# Fitting an antibody Fv to ClpS

The starting design is an antibody Fv that sits across a loop and the adjoining helices of ClpS, the ATP-dependent Clp protease adaptor from a Rhodothermales bacterium. Every structure and every verdict on binding here comes from computation, not from experiment.

Target: MRMEEQIAVAVEVDEAPEEGVALGAPWFVILFNDEIHSFDEVVLQVMKATGCSMRRAASLTLKAHNSGQAGVYSGDIGECVRVQAVLSEIALRTELRG

Starting design: VH: QVQLKQSDAELVKPGASVKISCKASGYTYDRYAIHWVKQKPEQGLDWIGYIVMDDGKTKYNEKFKDKVTLTADKSSSTASMHLNSLTSEDSAVYFCKRQTGPYYYWGQGTTLTVSS VL: DILMTQSHKFMSTSVGDRVSITCKASQDIFVVLAWYQQKPGRSPKVLIYSASLRHTGVPDRFTGSGSGTDFTLTISNVQSEDLTDYFCQQDFSFPRTFGVGTKLELK

Folding the sequences together gives this model.
């Protein structure tokens, strides 16, 4: 519980092999602590946005509460934008980190 | 630990306005909502609305939208509920509450009596 | 608005008994329901959140169950201090709504 999900700078993967670009780290969706919504409201929205289990959504929501933030999703930028949009449907505070 | 302390009981005349306050302490996080609940004698609780302490954003139950105005003073961590044009139907105990993750905190209640 | 119905306004019991208090939501609220205890002149005290999770400091004789629309608060080995009011609240949607309560009385 003390270990936070690693927040890494995500770089869009360049498919061109000779460019010497390192295989890109994924993008991350960061969820910030929310004291406006109930615990269950946030858990349900995280499940909707990410497709994760209720157990994982609850763990991530508790981590956001205890640590101020939690990385709730990683993937390509298009998927992260989609996830952020779903979280924003109920005005949860989020950030994309590449 | 989080504590919510409400202002003292009020006895007011019909047609007046009143302000009920709720001071939060024991928690350093700034972006939180204070919810308000009305409890009439013989029970029955009604959710009135909330205000976000950080930016003053509000959400109201439509049945209270014309009766209640919620305000927040971030510097004193005090939320206030203003009730206008008081009638006997406004006589109730009013609670502020705050939910922090899975934790629930309620103020002690403020009794409002509207009497001619 | 989601209507929360507690079908029994009063229930009679004895110290040491097991009693169940019910709450029905007018639409599916998953598990987004809390149970409160309230003594006369006092503020509500949360007992159960997320339908079945005990709040810190709540004795294990209080258990919550149910999901969807039908929820139950069960008190095993009723104590004299348990003879008071209980109500449910949904946090699934706005406006938040409450059951009107069930008063637990000495038989």
């Amino acid at each position: 519980m003390r270990m936070e999900e690693q927040i890494a700078v995500a770089v869009e993967v360049d498919e061109a092999p000779e460019e010497g670009v390192a295989l890109g780290a994924p993008w991350f969706v960061i969820l910030f602590n929310d004291e406006i919504h109930s615990f269950d409201e946030v858990v349900l929205q995280v499940m909707k946005a990410t497709g994760c289990s209720m157990r994982r959504a609850a763990s991530l929501t508790l981590k956001a509460h205890n640590s101020g933030q939690a990385g709730v999703y990683s993937g390509d930028i298009g998927e992260c934008v989609r996830v952020q949009a779903v979280l924003s449907e109920i005005a949860l505070r989020t950030e994309l980190r590449g | 630990q989080v504590q919510l302390k409400q202002s003292d009981a009020e006895l007011v005349k019909p047609g007046a306005s009143v302000k009920i306050s709720c001071k939060a302490s024991g928690y350093t996080y700034d972006r939180y909502a204070i919810h308000w609940v009305k409890q009439k004698p013989e029970q029955g609780l009604d959710w009135i609305g909330y205000i976000v302490m950080d930016d003053g954003k509000t959400k109201y139950n439509e049945k209270f939208k014309d009766k209640v105005t919620l305000t927040a003073d971030k510097s004193s961590s005090t939320a206030s509920m203003h009730l206008n044009s008081l009638t006997s139907e406004d006589s109730a105990v009013y609670f502020c509450k705050r939910q922090t993750g899975p934790y629930y905190y309620w103020g002690q209640g403020t009794t409002l009596t509207v009497s001619s | 608005d989601i209507l929360m119905t507690q079908s029994h306004k009063f229930m009679s019991t004895s110290v040491g008994d097991r009693v169940s208090i019910t709450c029905k939501a007018s639409q599916d609220i998953f598990v987004v329901l809390a149970w409160y205890q309230q003594k006369p002149g006092r503020s509500p005290k949360v007992l159960i959140y997320s339908a079945s999770l005990r709040h810190t400091g709540v004795p294990d004789r209080f258990t919550g169950s149910g999901s969807g629309t039908d929820f139950t608060l069960t008190i095993s080995n009723v104590q004299s201090e348990d003879l008071t009011d209980y109500f449910c609240q949904q946090d699934f949607s706005f406006p938040r709504t409450f059951g009107v309560g069930t008063k637990l009385e000495l038989k």

Numbering is sequential along each chain, rather than following an antibody scheme.

The heavy chain gathers around the target loop from Asn33 to Ser38. Heavy-chain Tyr27 and Thr100 hydrogen-bond to target Glu35, and heavy-chain Ala33 pairs with it backbone to backbone. The light chain covers the helix that follows: light-chain Ser50 hydrogen-bonds to target Asp40, light-chain Arg96 forms a salt bridge with target Glu41, and light-chain Phe30 and Phe92 rest on target Leu44. Each step is compared with the parent, the best design up to that point.

## Around the target's Glu35 and Ile36

Q: What happens with leucine in place of heavy-chain Thr100 and tyrosine in place of light-chain Phe92?

A: The design ranks worse. In the parent, the threonine in CDR-H3 hydrogen-bonds to target Glu35 and touches target His65, while the phenylalanine in CDR-L3 lies against target Leu44. The variant cannot be placed reliably. Leucine lacks the hydroxyl for that bond, and tyrosine adds one beside a nonpolar contact, so either edit could be responsible.

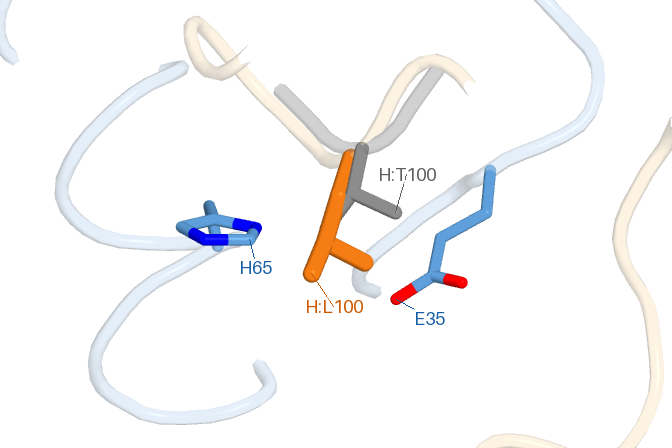
Leucine in place of heavy-chain Thr100, with the old side chain in gray, the new one in orange, and target Glu35 and His65 in blue. Only one of the repeated predictions is pictured each time, with dashes for its possible hydrogen bonds; the text follows the consensus of the predictions, so the two can differ.

Q: How does alanine in place of heavy-chain Gln99 fare?

A: Predicted affinity decreases. This CDR-H3 glutamine rests against target Ser38, and with alanine no dependable binding mode emerges. A lone methyl group may be too small or too nonpolar for the site.

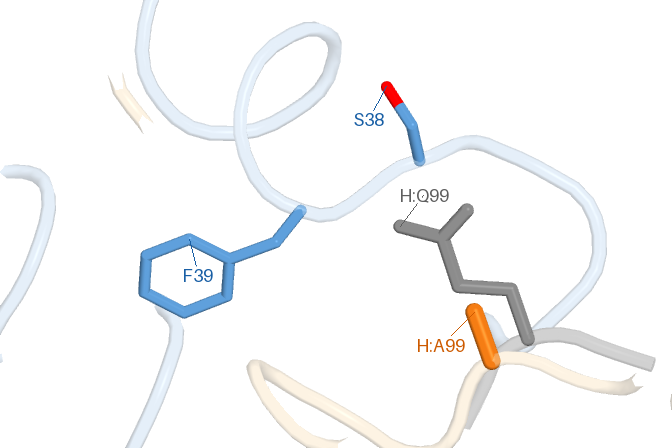
Alanine in place of heavy-chain Gln99, with target Ser38 and Phe39.

Q: What about tyrosine in place of heavy-chain Arg31, together with threonine in place of light-chain Phe92?

A: The pair is predicted to diminish binding. The parent's arginine, in CDR-H1, leans on target Ile36, and its phenylalanine covers target Leu44. Threonine offers much less nonpolar surface, but the variant's placement is uncertain and the two effects cannot be separated.

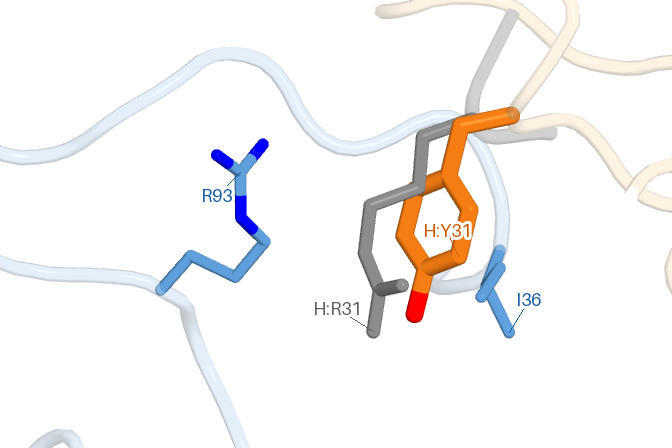
Tyrosine in place of heavy-chain Arg31, with target Ile36 and Arg93.

Q: And leucine in place of heavy-chain Arg31, by itself?

A: This ranks worse, too. Leucine is ordinarily a natural partner for a side chain like target Ile36, yet the complex no longer has a trustworthy geometry. The arginine seems to supply something beyond a nonpolar contact.

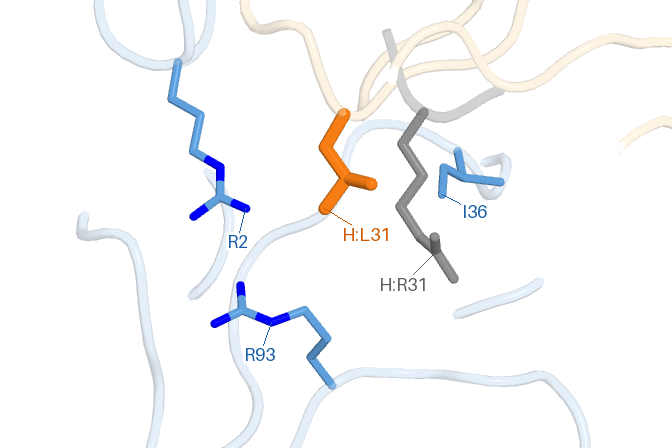
Leucine in place of heavy-chain Arg31, with target Arg2, Ile36 and Arg93.

Q: What does tryptophan in place of heavy-chain Tyr50 do?

A: The ranking is about the same. Neither ring makes lasting contact with the target from this CDR-H2 position. Elsewhere, heavy-chain Tyr27 leaves target Glu35 and heavy-chain Thr100 loses its hydrogen bond to that residue, with no evident cost. The starting design remains the parent.

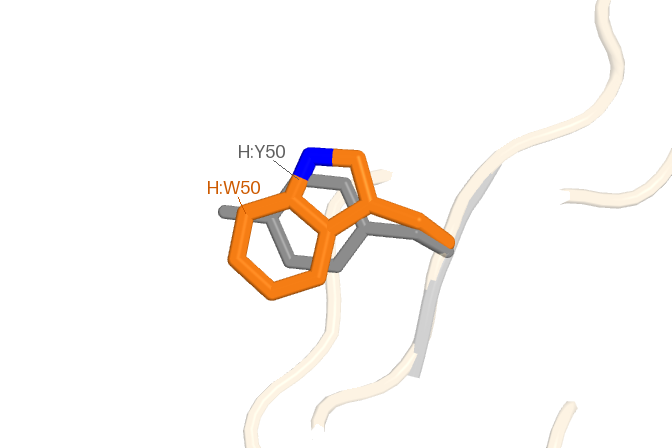
Tryptophan in place of heavy-chain Tyr50, with no target residue near enough to draw.

Q: What follows from arginine in place of heavy-chain Tyr29 and glutamate in place of heavy-chain Arg31?

A: Predicted affinity decreases. The parent's tyrosine hydrogen-bonds to the backbone of target Asn33 and lies against both it and target Glu35, while its arginine meets target Ile36. The variant finds no convincing fit. Losing the ring could matter, as could bringing a negative charge toward an acidic loop.

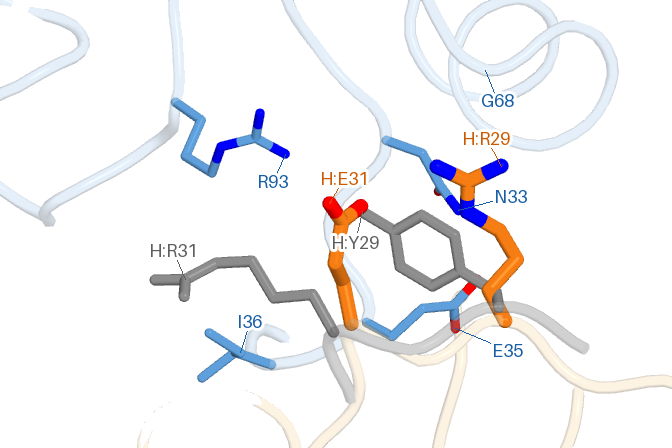
Arginine and glutamate in place of heavy-chain Tyr29 and Arg31, with target residues including Asn33, Glu35 and Ile36.

## CDR-H3 and its neighbouring loops

Q: How does the design respond to aspartate in place of heavy-chain Gln99 and isoleucine in place of light-chain Ser50?

A: It ranks better and becomes the parent. The serine in CDR-L2 offers only a hydrogen bond to target Asp40. Isoleucine bonds to that residue through its backbone, and its branched side chain nestles against target Asp40, Val43 and Met54. The aspartate just grazes target Glu35, His37 and Ser38, where glutamine rested on Ser38. Added nonpolar contact is a plausible reason for the gain, though neither edit is tested alone.

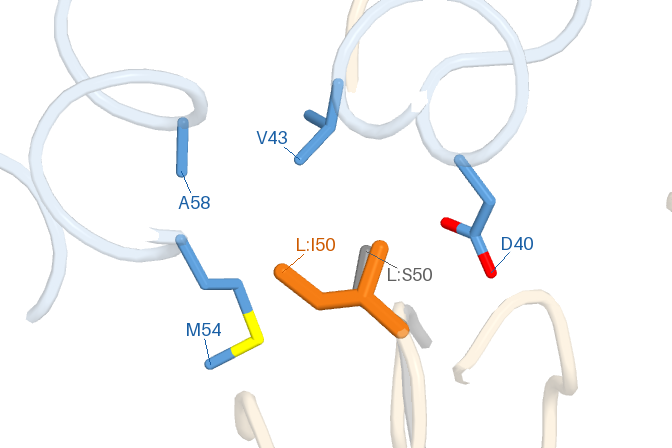
Isoleucine in place of light-chain Ser50, with target Asp40, Val43, Met54 and Ala58.

Q: What is the effect of leucine in place of heavy-chain Tyr32?

A: The edit is predicted to diminish binding. The tyrosine in CDR-H1 lies against target Glu35, and the leucine variant has no reliable placement. A broad ring with a polar tip may suit the glutamate better than a branched hydrocarbon does.

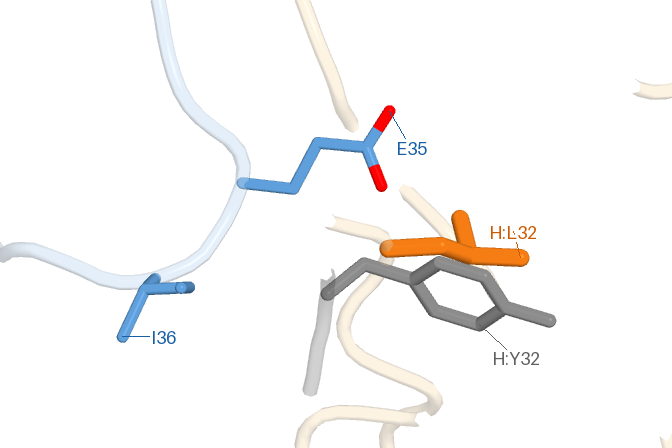
Leucine in place of heavy-chain Tyr32, with target Glu35 and Ile36.

Q: Where do proline in place of heavy-chain Gly101 and phenylalanine in place of heavy-chain Tyr104 lead?

A: To a design that ranks far worse, with no credible docking. In the parent, the glycine only brushes target Glu35, Phe39 and His65, and the tyrosine brushes target Phe39 and Asp40. Such light contacts hardly explain the drop. Proline may force CDR-H3 out of a shape that glycine allows, or the tyrosine hydroxyl may be missed.

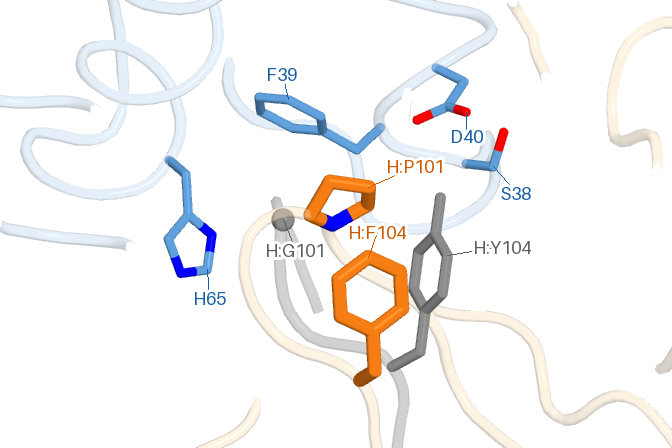
Proline and phenylalanine in place of heavy-chain Gly101 and Tyr104, with target Ser38, Phe39, Asp40 and His65.

Q: What comes of glutamine in place of heavy-chain Arg31?

A: Predicted affinity decreases sharply. In this parent, the arginine touches target Ile36 but also lies near the like charge of target Arg93. Neutral glutamine should relieve any repulsion, yet the variant cannot be positioned with confidence.

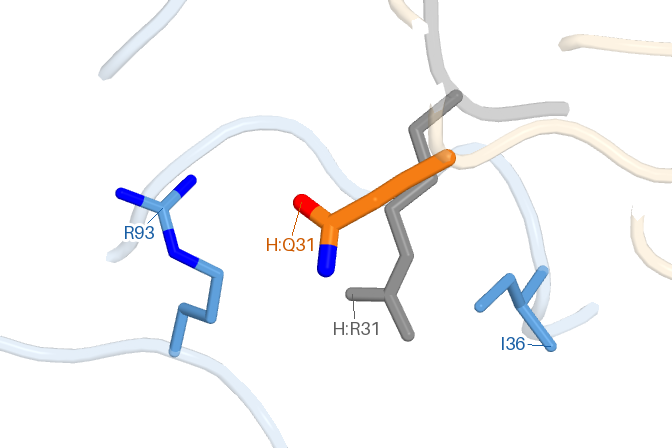
Glutamine in place of heavy-chain Arg31, with target Ile36 and Arg93.

Q: And histidine in place of heavy-chain Arg31?

A: It also ranks far worse, and its placement is just as uncertain. Nonpolar, amide and ring side chains have now each fallen short as single edits. Arginine's length or charge may matter, but its contact with target Ile36 and closeness to target Arg93 do not explain the preference.

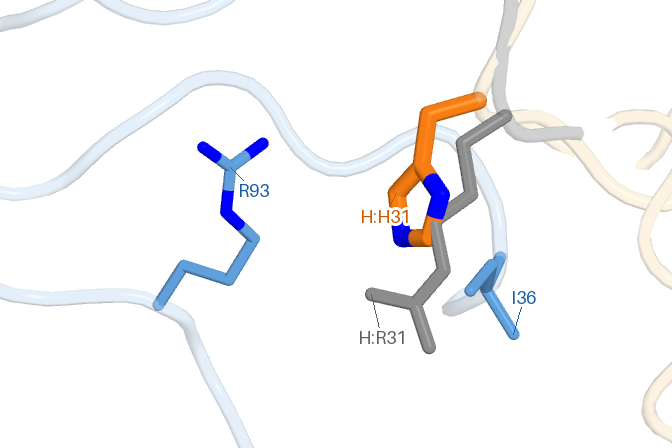
Histidine in place of heavy-chain Arg31, with target Ile36 and Arg93.

Q: What changes with serine in place of heavy-chain Thr100?

A: The edit is predicted to boost binding and is carried forward. In this parent, threonine touches target Glu35 and His65 without a hydrogen bond, whereas serine forms one to Glu35. Heavy-chain Tyr104 also gains a hydrogen bond to the backbone of target Phe39, and light-chain Asp91 gains one to target Ser38. Dropping a methyl group while keeping the hydroxyl may let the loop settle more closely.

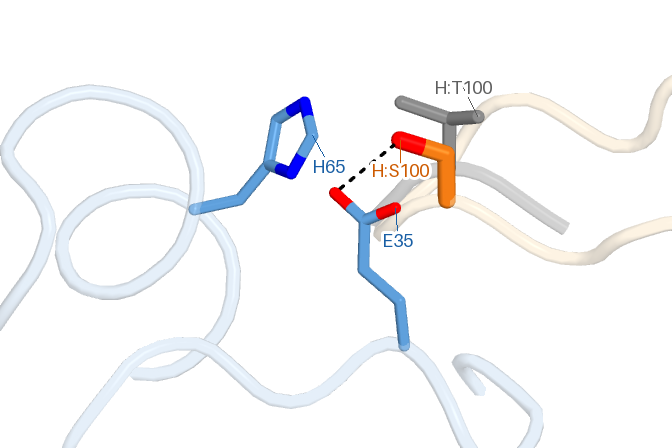
Serine in place of heavy-chain Thr100, with target Glu35 and His65.

Q: How do histidine in place of heavy-chain Arg31 and tryptophan in place of heavy-chain Ala33 fare together?

A: Predicted affinity decreases steeply, and no dependable complex emerges. Both original residues touch target Ile36, and the alanine pairs its backbone with that of target Glu35. Tryptophan could crowd so close an approach, but the histidine alone was very costly on the previous parent, so the blame cannot be assigned.

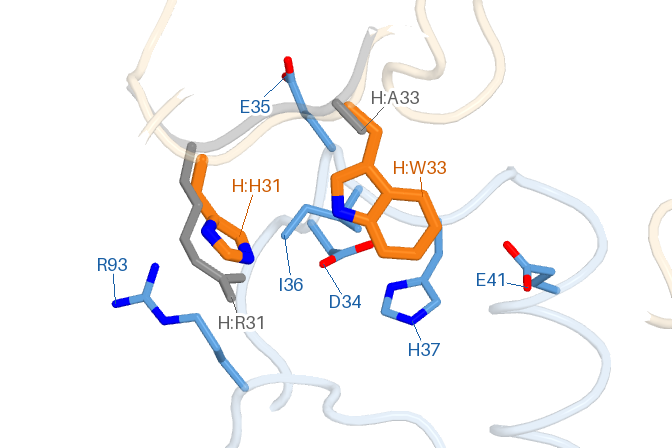
Histidine and tryptophan in place of heavy-chain Arg31 and Ala33, with target residues including Glu35, Ile36 and Arg93.

## Along the target's helices and N-terminus

Q: What does arginine in place of light-chain Phe94 bring?

A: Predicted affinity increases, and this design becomes the parent. The phenylalanine in CDR-L3 only skims target Glu41, while arginine forms a salt bridge with it. Matching that negative charge probably helps. Other contacts appear as well: heavy-chain His35 hydrogen-bonds to the backbone of target Ile36, heavy-chain Tyr50 meets the same residue, and light-chain Phe30 reaches target Met47.

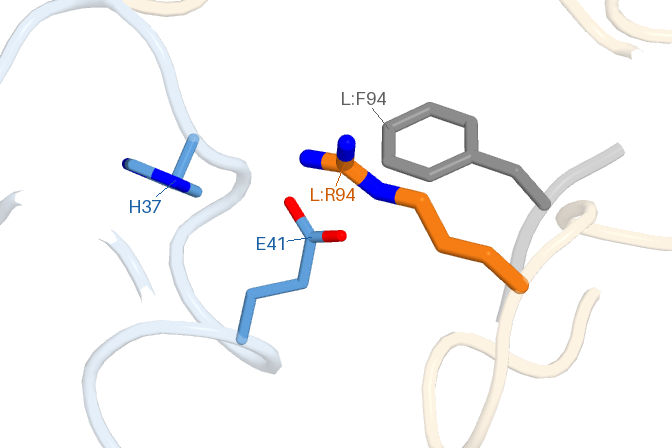
Arginine in place of light-chain Phe94, with target His37 and Glu41.

Q: What about serine in place of light-chain Thr56?

A: The ranking is essentially unchanged, so the parent stays. The threonine in CDR-L2 rests on target Arg2 and hydrogen-bonds to the backbone of target Met3, whereas serine hardly reaches either. These contacts at the target's N-terminus appear to contribute little.

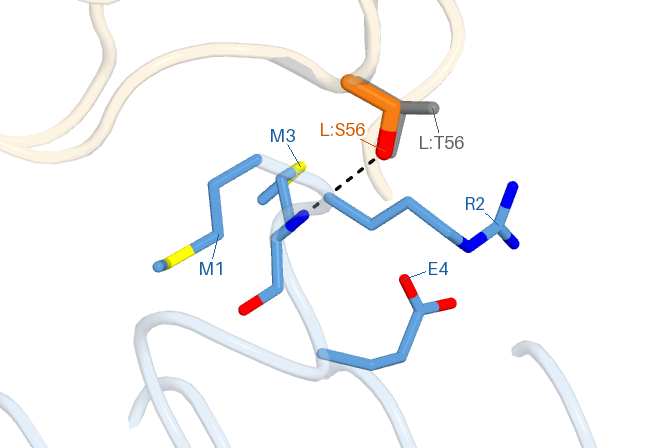
Serine in place of light-chain Thr56, with target Met1, Arg2, Met3 and Glu4.

Q: How does tryptophan in place of light-chain His55 fare?

A: It ranks far worse. The histidine has only a glancing contact with target Met3, and the variant has no convincing placement. That contact cannot account for so large a loss; perhaps the bigger ring does not fit with CDR-L2 as it stands.

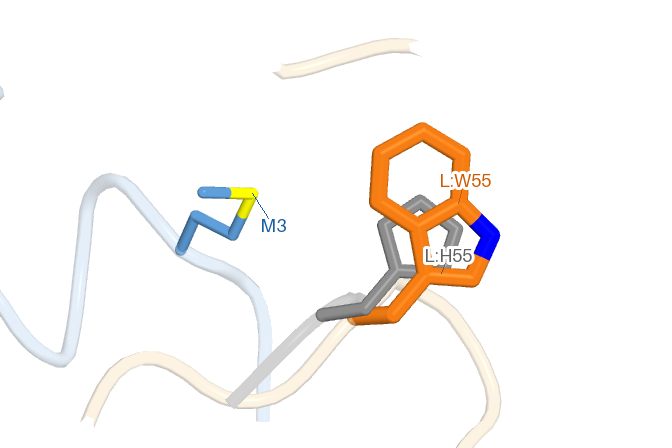
Tryptophan in place of light-chain His55, with target Met3.

Q: What happens with arginine in place of heavy-chain Pro102?

A: This is predicted to diminish binding greatly. The proline in CDR-H3 sits among target Met3, Phe39, Leu62 and His65, while arginine keeps no stable contact. Heavy-chain Tyr103 also lets go of target His65, and heavy-chain Tyr104 loses both its hydrogen bond and its packing with target Phe39. This largely nonpolar site seems to favor a compact, rigid ring over a long, charged side chain.

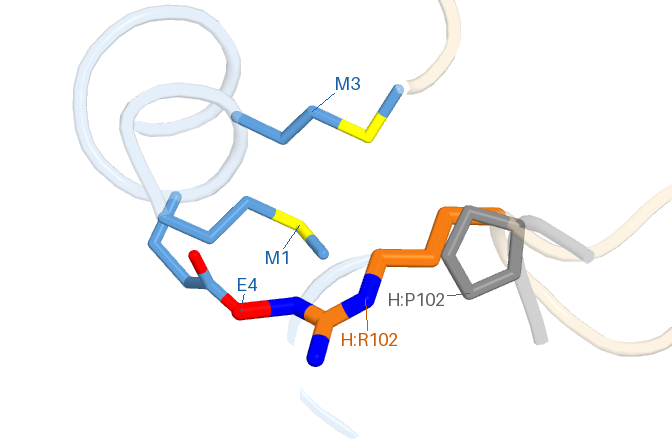
Arginine in place of heavy-chain Pro102, with target Met1, Met3 and Glu4.

Q: What results from tyrosine in place of light-chain Arg54 along with tryptophan in place of light-chain His55?

A: The design ranks about level with the parent, which is kept. Where arginine bonds through its backbone to target Gln6, tyrosine lies against target Met1 and Arg2 and hydrogen-bonds to the backbones of target Met1 and Met3. Tryptophan extends histidine's faint contact with target Met3 into packing on target Met3, Glu4 and Leu62.

Meanwhile, light-chain Leu53 trades target Phe39 for target Met54, heavy-chain Tyr103 loses target His65, and the salt bridge from light-chain Arg94 to target Glu41 disappears. Gains and losses may cancel. Because tryptophan alone ranks far worse on this same parent, the tyrosine appears to make it tolerable.

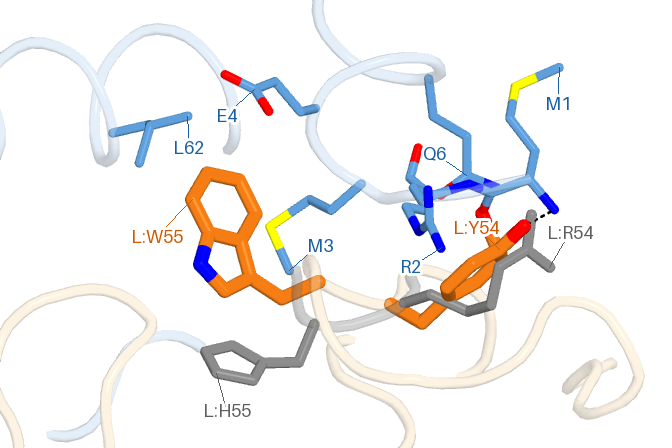
Tyrosine and tryptophan in place of light-chain Arg54 and His55, with target residues including Met1, Met3, Gln6 and Leu62.

## The whole interface

The best design carries heavy-chain Asp99 and Ser100 with light-chain Ile50 and Arg94. It ranks far better than the start, and its interface is predicted with confidence.

Final design: VH: QVQLKQSDAELVKPGASVKISCKASGYTYDRYAIHWVKQKPEQGLDWIGYIVMDDGKTKYNEKFKDKVTLTADKSSSTASMHLNSLTSEDSAVYFCKRDSGPYYYWGQGTTLTVSS VL: DILMTQSHKFMSTSVGDRVSITCKASQDIFVVLAWYQQKPGRSPKVLIYIASLRHTGVPDRFTGSGSGTDFTLTISNVQSEDLTDYFCQQDFSRPRTFGVGTKLELK

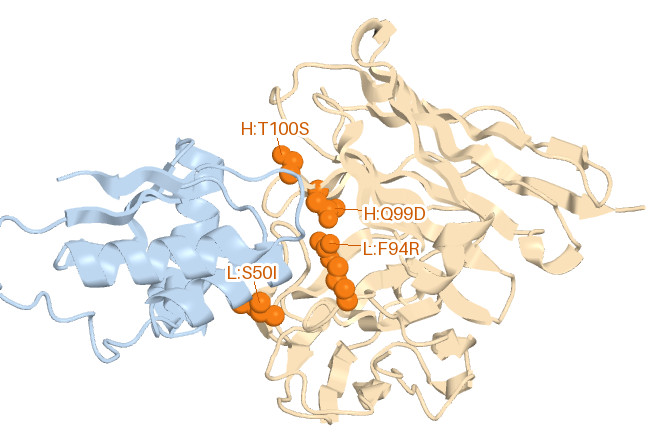
The final complex, with the target in pale blue, the binder in pale orange, and side chains that differ from the start as orange spheres.

At target Glu35 and Ile36, the predictions favor a close, largely polar fit. Heavy-chain Ser100 supplies a small hydroxyl, heavy-chain Arg98 a salt bridge, and heavy-chain Tyr29 and Tyr32 aromatic surfaces, all directed at the glutamate. Heavy-chain Ala33 and His35 bond to the loop's backbone. Arginine is preferred at heavy-chain position 31, although it is not among the final contacts.

On the helices, the predictions favor positive charge opposite target Glu41, from light-chain Arg94 and Arg96, and nonpolar side chains on the nonpolar patches. Heavy-chain Pro102 fits against target Phe39 and Leu62, light-chain Phe92 covers target Leu44, and light-chain Ile50, introduced along with heavy-chain Asp99, meets target Val43 and Met54.

The predictions disfavor replacing heavy-chain Arg31, giving up the ring of heavy-chain Tyr32, trimming heavy-chain position 99 to alanine, putting arginine at heavy-chain position 102, or adding tryptophan at light-chain position 55 by itself. Extra contacts with the target's N-terminus bring no predicted advantage when they come at the expense of contacts elsewhere.